# Fitting a minibinder to a MarR family regulator

A tryptophan flanked by glutamate and glutamine side chains marks one end of this helical site. The target is a DNA-binding MarR family transcriptional regulator from Lachnospiraceae, and the binder has 68 residues in three helices. All structures and outcomes here are computed, not measured.

Target sequence: MEPDLKSMVHDNRKISIQLECLTTKELGAQGFTTAQAYVLLYILEHPDGTFLTDIHQELGVSMASLSSILKRLKSAGYVRTEQCPGDDRRKLLFGTDKGENAWDFLQQAITRSCSQVFDGFSAPEISELDRMQKKMLFNLSKYAQNQQQEVL

Starting binder: MPPPRALTKEERRAALATFFRVRRELRKAAEKVEESGDESEEGILIILSYELYSSFFGLFRSLYPAAS

Co-folded model of the target and the binder:
Amino acid sequence: MEPDLKSMVHDNRKISIQLECLTTKELGAQGFTTAQAYVLLYILEHPDGTFLTDIHQELGVSMASLSSILKRLKSAGYVRTEQCPGDDRRKLLFGTDKGENAWDFLQQAITRSCSQVFDGFSAPEISELDRMQKKMLFNLSKYAQNQQQEVL
Amino acid sequence: MPPPRALTKEERRAALATFFRVRRELRKAAEKVEESGDESEEGILIILSYELYSSFFGLFRSLYPAAS
């Protein structure tokens, strides 16, 4: 049977939705939404601190939604703020020790959810799939760069 | 599938940095496709690649480097 590119694209979308659903269930057992997890992970990636506006730009979450998410993360003890040196109007966001420790259960939830898709795959099959996906990501990165150059 | 090896905090941060960078690049490409109304197969592939690789699956890939 010859591959149908549109069918393959629809299958990728279905896989993505089902993986996110599985991961959402794992995170929910720990009291996290997906949005809260992404926000916390972004903050943990910046040990020197990050700003609300940076999270908004990176994650595409509205400022109102971010304010609500951060209020919940702060009240649960995962995130803290500090006064920005030299700028009284802005505060830096940091992960707490509890936030850093949440990394372990977030990683485990993501691993359990995502690894199920590889049941029955051999190591060579996984390596070939990884190579193909990296090729796709390279092509898409090249597309984004060309579009930026054309706007100049 | 064999269990992944434990990552150091620095390796975790590097994986997260890669994940957020790739996600940002794909988001920009997907936004341009939607703004242009491109309904070609390339445009559809870009939007669905963003959906797949901007999700937790994309982060999972960043945490588990390919076997060499």

Changed residues always belong to the binder, and the partners they contact belong to the target. Each round modifies the current lead, initially the starting binder.

## Round 1

Problem: Tyr53 hydrogen-bonds to target Gln133 and touches Leu137, while Arg61 bonds to Gln133 and Asp130. Where does Tyr53Met + Arg61Gln rank in predicted binding?

Solution: About level with the current lead, which stays. Met53 keeps Leu137 and Gln61 keeps Gln133. The Asp130 salt bridge disappears, perhaps offset by a new one between binder Arg27 and target Glu58.

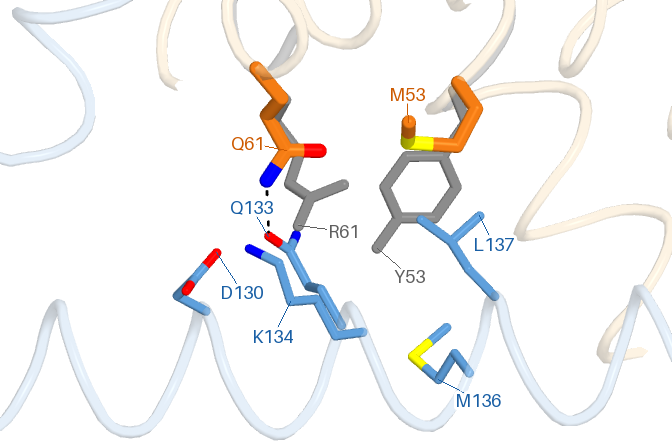
Arg61Gln and Tyr53Met near Asp130, Gln133 and Leu137, with old side chains gray, new ones orange and target residues blue. Each close-up shows one of several predicted models, with close polar atoms joined by dashes; a bond that most other predictions lack is treated as absent in the text.

## Round 2

Problem: Ile47 has no steady partner, and Glu51 forms a salt bridge with target Arg13. Does Ile47Leu + Glu51Tyr strengthen predicted binding?

Solution: Yes, and both changes carry forward. Leu47 reaches Val9, and Tyr51 lies against Val9 and Arg13. Covering the greasy valine probably outweighs the lost charge pair.

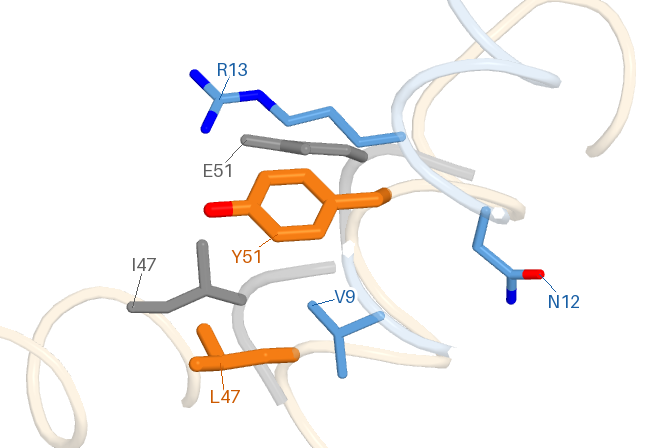
Glu51Tyr and Ile47Leu beside target Val9, Asn12 and Arg13.

## Round 3

Problem: Lys28 has no steady partner, Ile44 touches target Leu5 and Lys6, Leu48 meets Met8, Val9, Asn12 and Met136, and Leu52 touches Asn12. What does Lys28Glu + Ile44Tyr + Leu48Phe + Leu52Met do to predicted affinity?

Solution: It rises, and all four are kept. Tyr44 adds Val9, Phe48 and Met52 retain their partners, and Glu28 remains free. Larger rings may fill this surface better, though no change is tested alone.

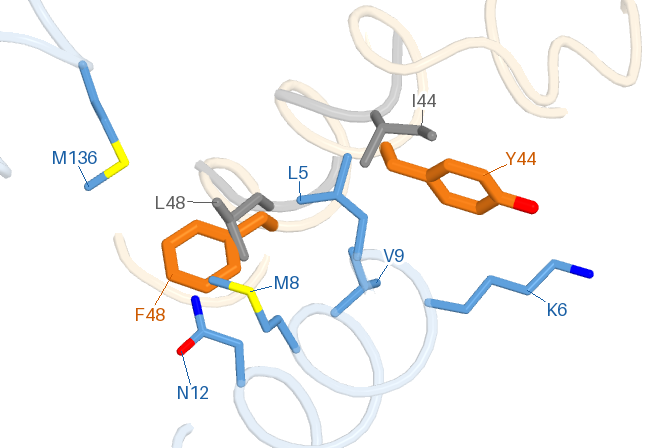
Leu48Phe and Ile44Tyr with target Leu5, Val9, Asn12 and Met136.

## Round 4

Problem: Leu16 nestles among target Leu41, Leu44, Glu45 and Trp103, Phe19 touches Tyr38, Arg24 pairs with Glu58, and Ser49 grazes Leu140. How does Leu16Ala + Phe19Leu + Arg24Met + Ser49Asp rank in modelled binding?

Solution: Far below the current lead, with no reliable placement on the target. Reduced packing, a removed salt bridge and a charge beside leucine could all contribute.

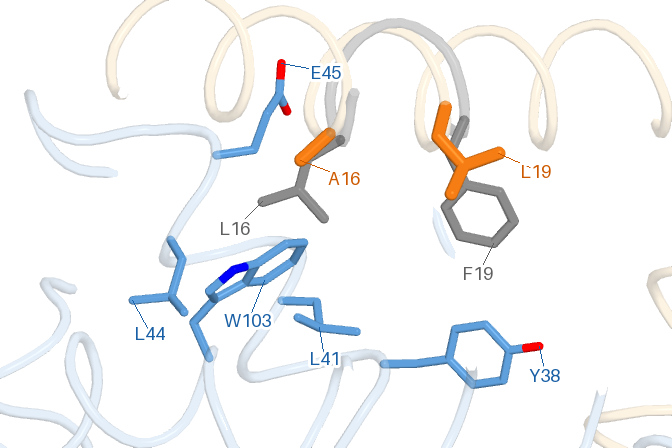
Leu16Ala and Phe19Leu overlaid on the earlier pose, near target Tyr38, Leu41 and Trp103.

## Round 5

Problem: Phe20 rests on target Leu41, Tyr42 and Leu59, Glu39 skims Lys6, and Arg61 bonds to Asp130 and Gln133. Is Phe20Asn + Glu39Asp + Arg61Tyr expected to bind more tightly?

Solution: No, predicted binding drops sharply and the pose is uncertain. Polar asparagine plausibly suits the hydrophobic patch poorly, but the blame cannot be isolated.

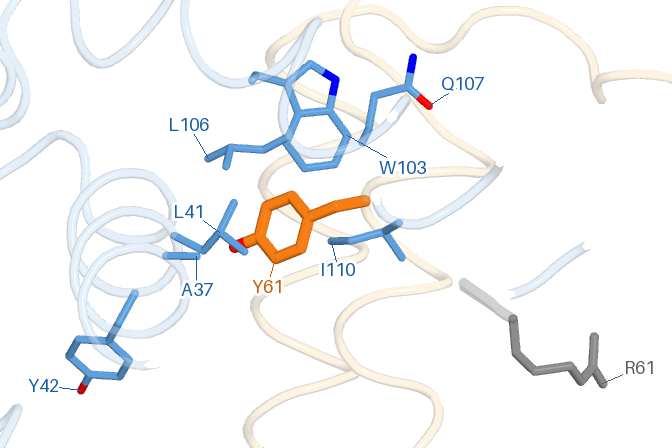
Arg61Tyr overlaid on the earlier pose, with target Leu41, Trp103 and Ile110 drawn.

## Round 6

Problem: Pro4 touches target Thr111, while Phe48 and Tyr51 both cover Val9 and Asn12. How does Pro4Asn + Phe48Ser + Tyr51Gln affect computed affinity?

Solution: It falls. Asn4 loses its partner, Ser48 keeps only Val9, and Gln51 only Arg13. Both of the latter form hydrogen bonds, which apparently cannot replace broad aromatic packing.

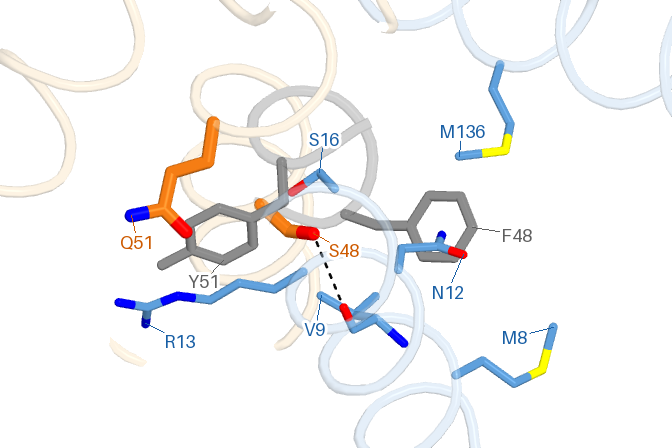
Phe48Ser and Tyr51Gln near target Met8, Val9, Asn12 and Arg13.

## Round 7

Problem: Arg12 pairs with target Glu100 and leans on Trp103. Where does Arg12Tyr rank in predicted binding?

Solution: Below the current lead. Tyr12 touches Trp103 and Gln107, and binder Lys9 takes over Glu100. Arginine probably fits better because it serves both the acid and the ring.

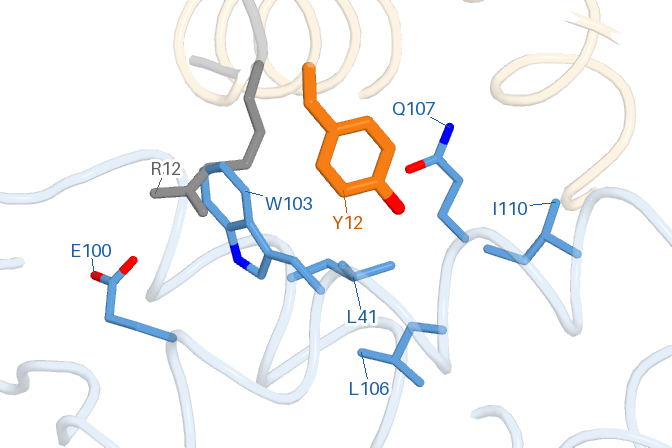
Arg12Tyr beside target Glu100, Trp103 and Gln107.

## Round 8

Problem: Phe20 rests on target Leu41, Tyr42 and Leu59, Glu41 touches Leu5, Leu45 has no steady partner, and Phe56 sits among Thr23, Leu27, Tyr38 and Ile110. Does Phe20Leu + Glu41Asp + Leu45Met + Phe56Leu improve predicted binding?

Solution: No, it weakens greatly, and no dependable pose emerges. The leucines may underfill the spaces left by the rings.

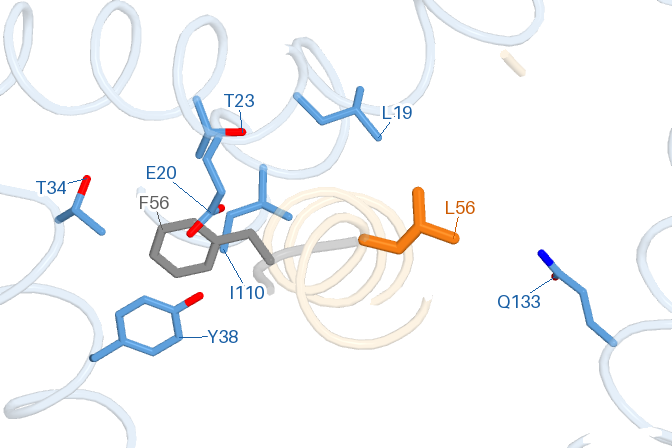
Phe56Leu overlaid on the earlier pose, among target Thr23, Tyr38 and Ile110.

## Round 9

Problem: Phe20 and Phe56 lie on those same target patches, around Tyr42 and Tyr38 respectively. What does Phe20Tyr + Phe56Ala do to modelled affinity?

Solution: It falls steeply, leaving the placement unresolved. Alanine would vacate a large pocket, though tyrosine's added hydroxyl may also matter.

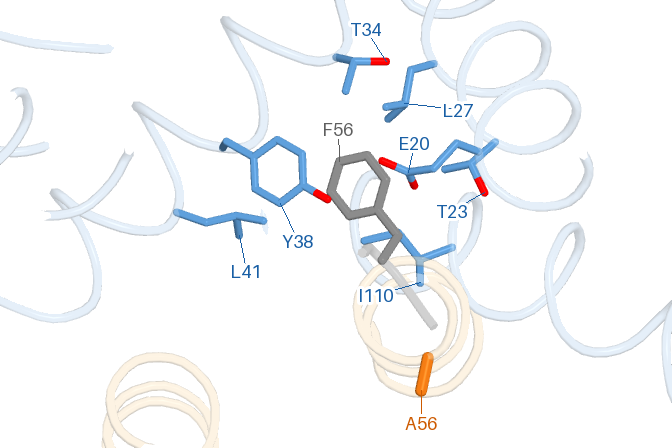
Phe56Ala overlaid on the earlier pose, near target Leu27, Tyr38 and Ile110.

## Round 10

Problem: Arg12 and Leu16 both touch target Trp103, and Phe60 covers Thr111, Cys114 and Phe118. How does Arg12Lys + Leu16Ala + Phe60Arg rank in predicted binding?

Solution: Far below the current lead, without a trustworthy pose. Shrinking Leu16 and putting charge on a largely nonpolar patch are both plausible causes.

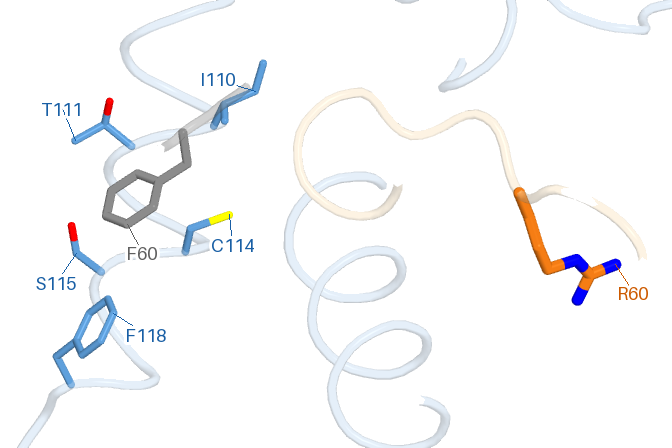
Phe60Arg overlaid on the earlier pose, near target Thr111, Cys114 and Phe118.

## Round 11

Problem: Phe57 touches target Leu19, Cys114 and Phe118, Arg61 bonds to Asp130 and Gln133, and Pro65 has no steady partner. Does Phe57Leu + Arg61Leu + Pro65Arg strengthen computed binding?

Solution: Yes, and all three carry forward. Leu57 keeps Leu19 and Phe118, Leu61 joins it on Phe118, and Arg65 pairs with Asp130 despite nearby positive Lys134. The set seems to add nonpolar packing while relocating the salt bridge.

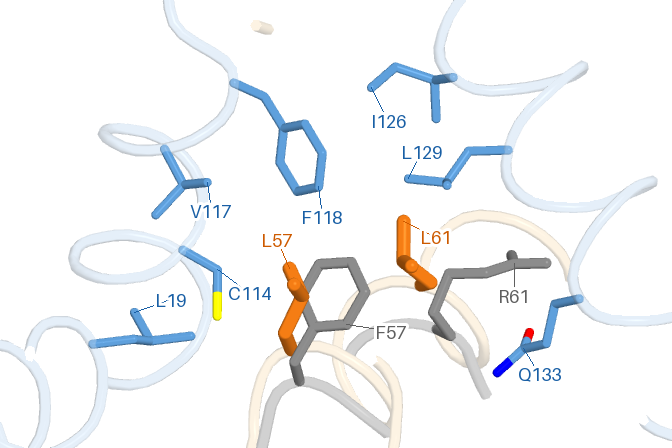
Phe57Leu and Arg61Leu near target Leu19, Cys114 and Phe118.

## Round 12

Problem: Arg65 pairs with target Asp130 but lies close to Lys134. How does Arg65Tyr affect predicted affinity?

Solution: It decreases. Tyr65 touches Asp130 without a charge to offer, suggesting that the salt bridge is worth more than relief from the lysine's repulsion.

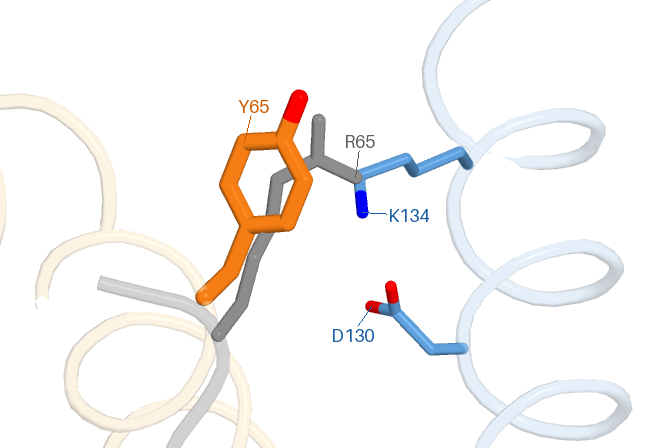
Arg65Tyr beside target Asp130 and Lys134.

## Round 13

Problem: Met1 touches target Phe118 and Ile126, Arg24 pairs with Glu58, and Glu25 has no steady partner. Where does Met1Leu + Arg24Ile + Glu25Gln rank in modelled binding?

Solution: Far below the current lead. Leu1 keeps its partners and Gln25 stays free, while Ile24 touches Glu58 with no salt bridge. That loss is a likely factor, though the contacts hardly explain so large a drop.

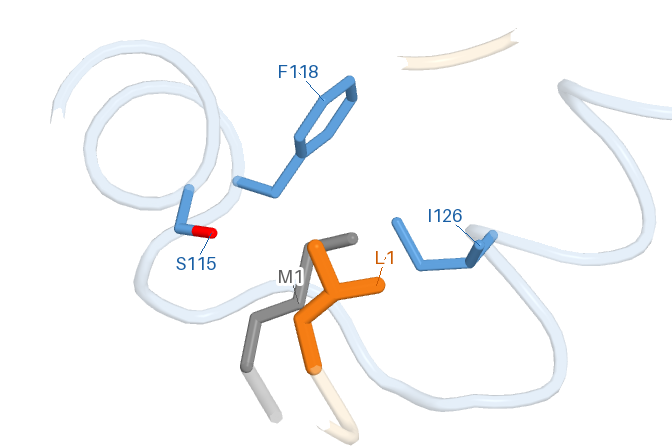
Met1Leu near target Ser115, Phe118 and Ile126.

## Round 14

Problem: Leu47 touches target Val9, Tyr51 covers Val9, Asn12 and Arg13, and Tyr53 hydrogen-bonds to the Gln133 backbone. Is Leu47Val + Tyr51Met + Tyr53Leu expected to bind better?

Solution: No, predicted binding is much weaker. Val47 scarcely reaches Val9, Met51 loses Asn12, and Leu53 gains Leu137 but forfeits the hydrogen bond. Since methionine at 53 is tolerated in round 1, thinner coverage around Val9 may matter more.

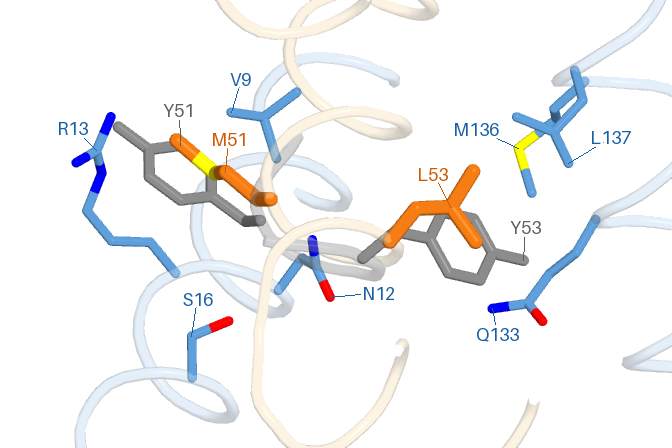
Tyr51Met and Tyr53Leu with target Val9, Arg13, Gln133 and Leu137.

## Round 15

Problem: Ser49 only brushes target Met136. What does Ser49Leu do to predicted affinity?

Solution: It rises, and the change is kept. Leu49 settles against Met136, Leu137 and Leu140, probably filling a hydrophobic patch that serine is too small and polar to use.

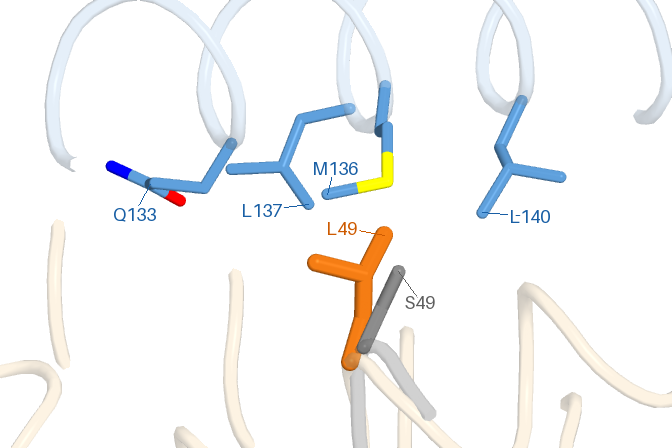
Ser49Leu beside target Met136, Leu137 and Leu140.

## Round 16

Problem: Arg24 forms a salt bridge with target Glu58. How does Arg24Gln rank in computed binding?

Solution: Below the current lead. Gln24 only grazes Gln57 and Glu58. This lone change points to a need for positive charge and reach, consistent with rounds 4 and 13.

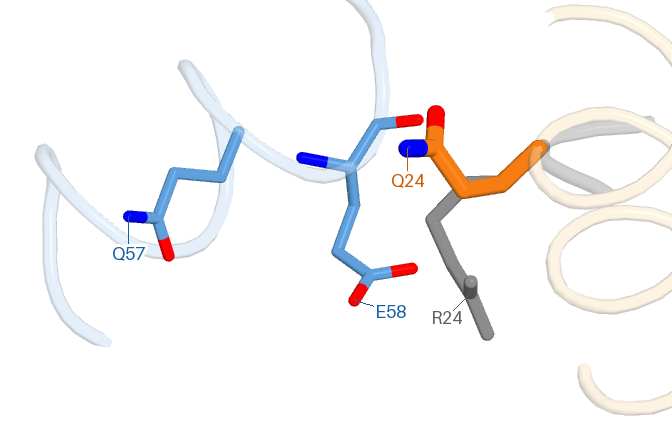
Arg24Gln beside target Gln57 and Glu58.

## Round 17

Problem: Arg12 engages target Glu100 and Trp103, Glu41 touches Leu5, and Leu59 skims Leu41 and Ile110. Does Arg12Lys + Glu41Met + Leu59His strengthen predicted binding?

Solution: No, it weakens. Met41 keeps Leu5 and His59 hydrogen-bonds to Gln107, but Lys12 retains only Trp103. The missing Glu100 salt bridge echoes round 7 and may contribute.

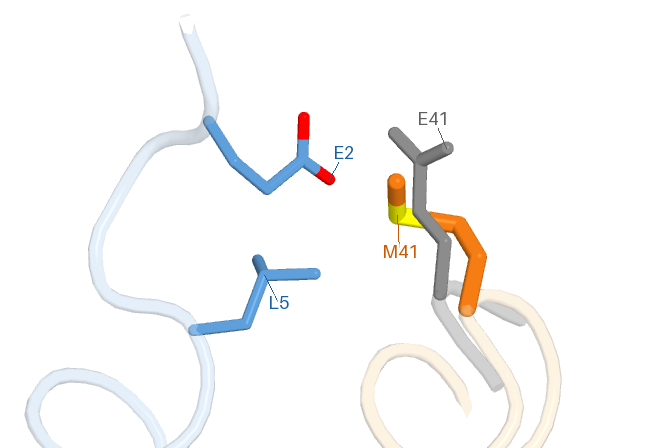
Glu41Met near target Glu2 and Leu5.

## What the predictions favor

The best design comes from round 15, includes the changes from rounds 2, 3 and 11, and ranks far above the start in predicted binding.

Final binder: MPPPRALTKEERRAALATFFRVRRELREAAEKVEESGDESEEGYLILFLYYMYSSFLGLFLSLYRAAS

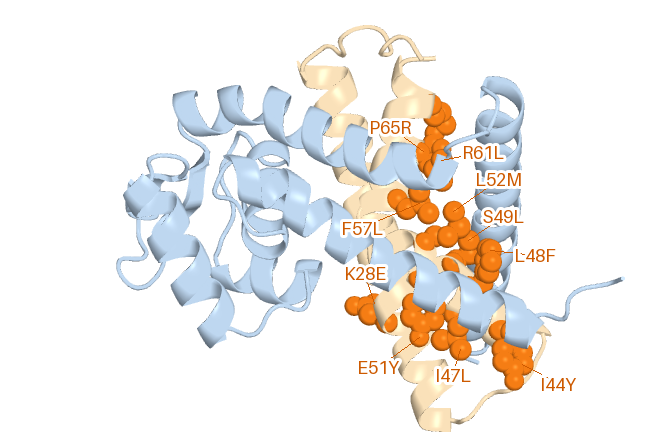
The final complex, with the target pale blue, the binder pale orange and side chains that differ from the start as orange spheres.

The predictions favor a broad hydrophobic interface. Binder Leu16, Phe20, Phe56 and Phe60 cover the surface around target Tyr38, Leu41, Trp103 and Phe118. Every variant replacing any of them loses a reliable pose, although each carries other changes too.

Around target Val9, the favored arrangement is aromatic side chains at binder positions 44, 48 and 51, with leucine at 47. Leucines at 57 and 61 suit target Phe118, and leucine at 49 suits Met136, Leu137 and Leu140.

Arginines at binder positions 12, 24 and 65 are favored opposite target Glu100, Glu58 and Asp130, and each has support from a single change. The predictions argue against neutralizing these arginines, shrinking the central hydrophobic side chains, or trading the rings near target Val9 for small polar groups.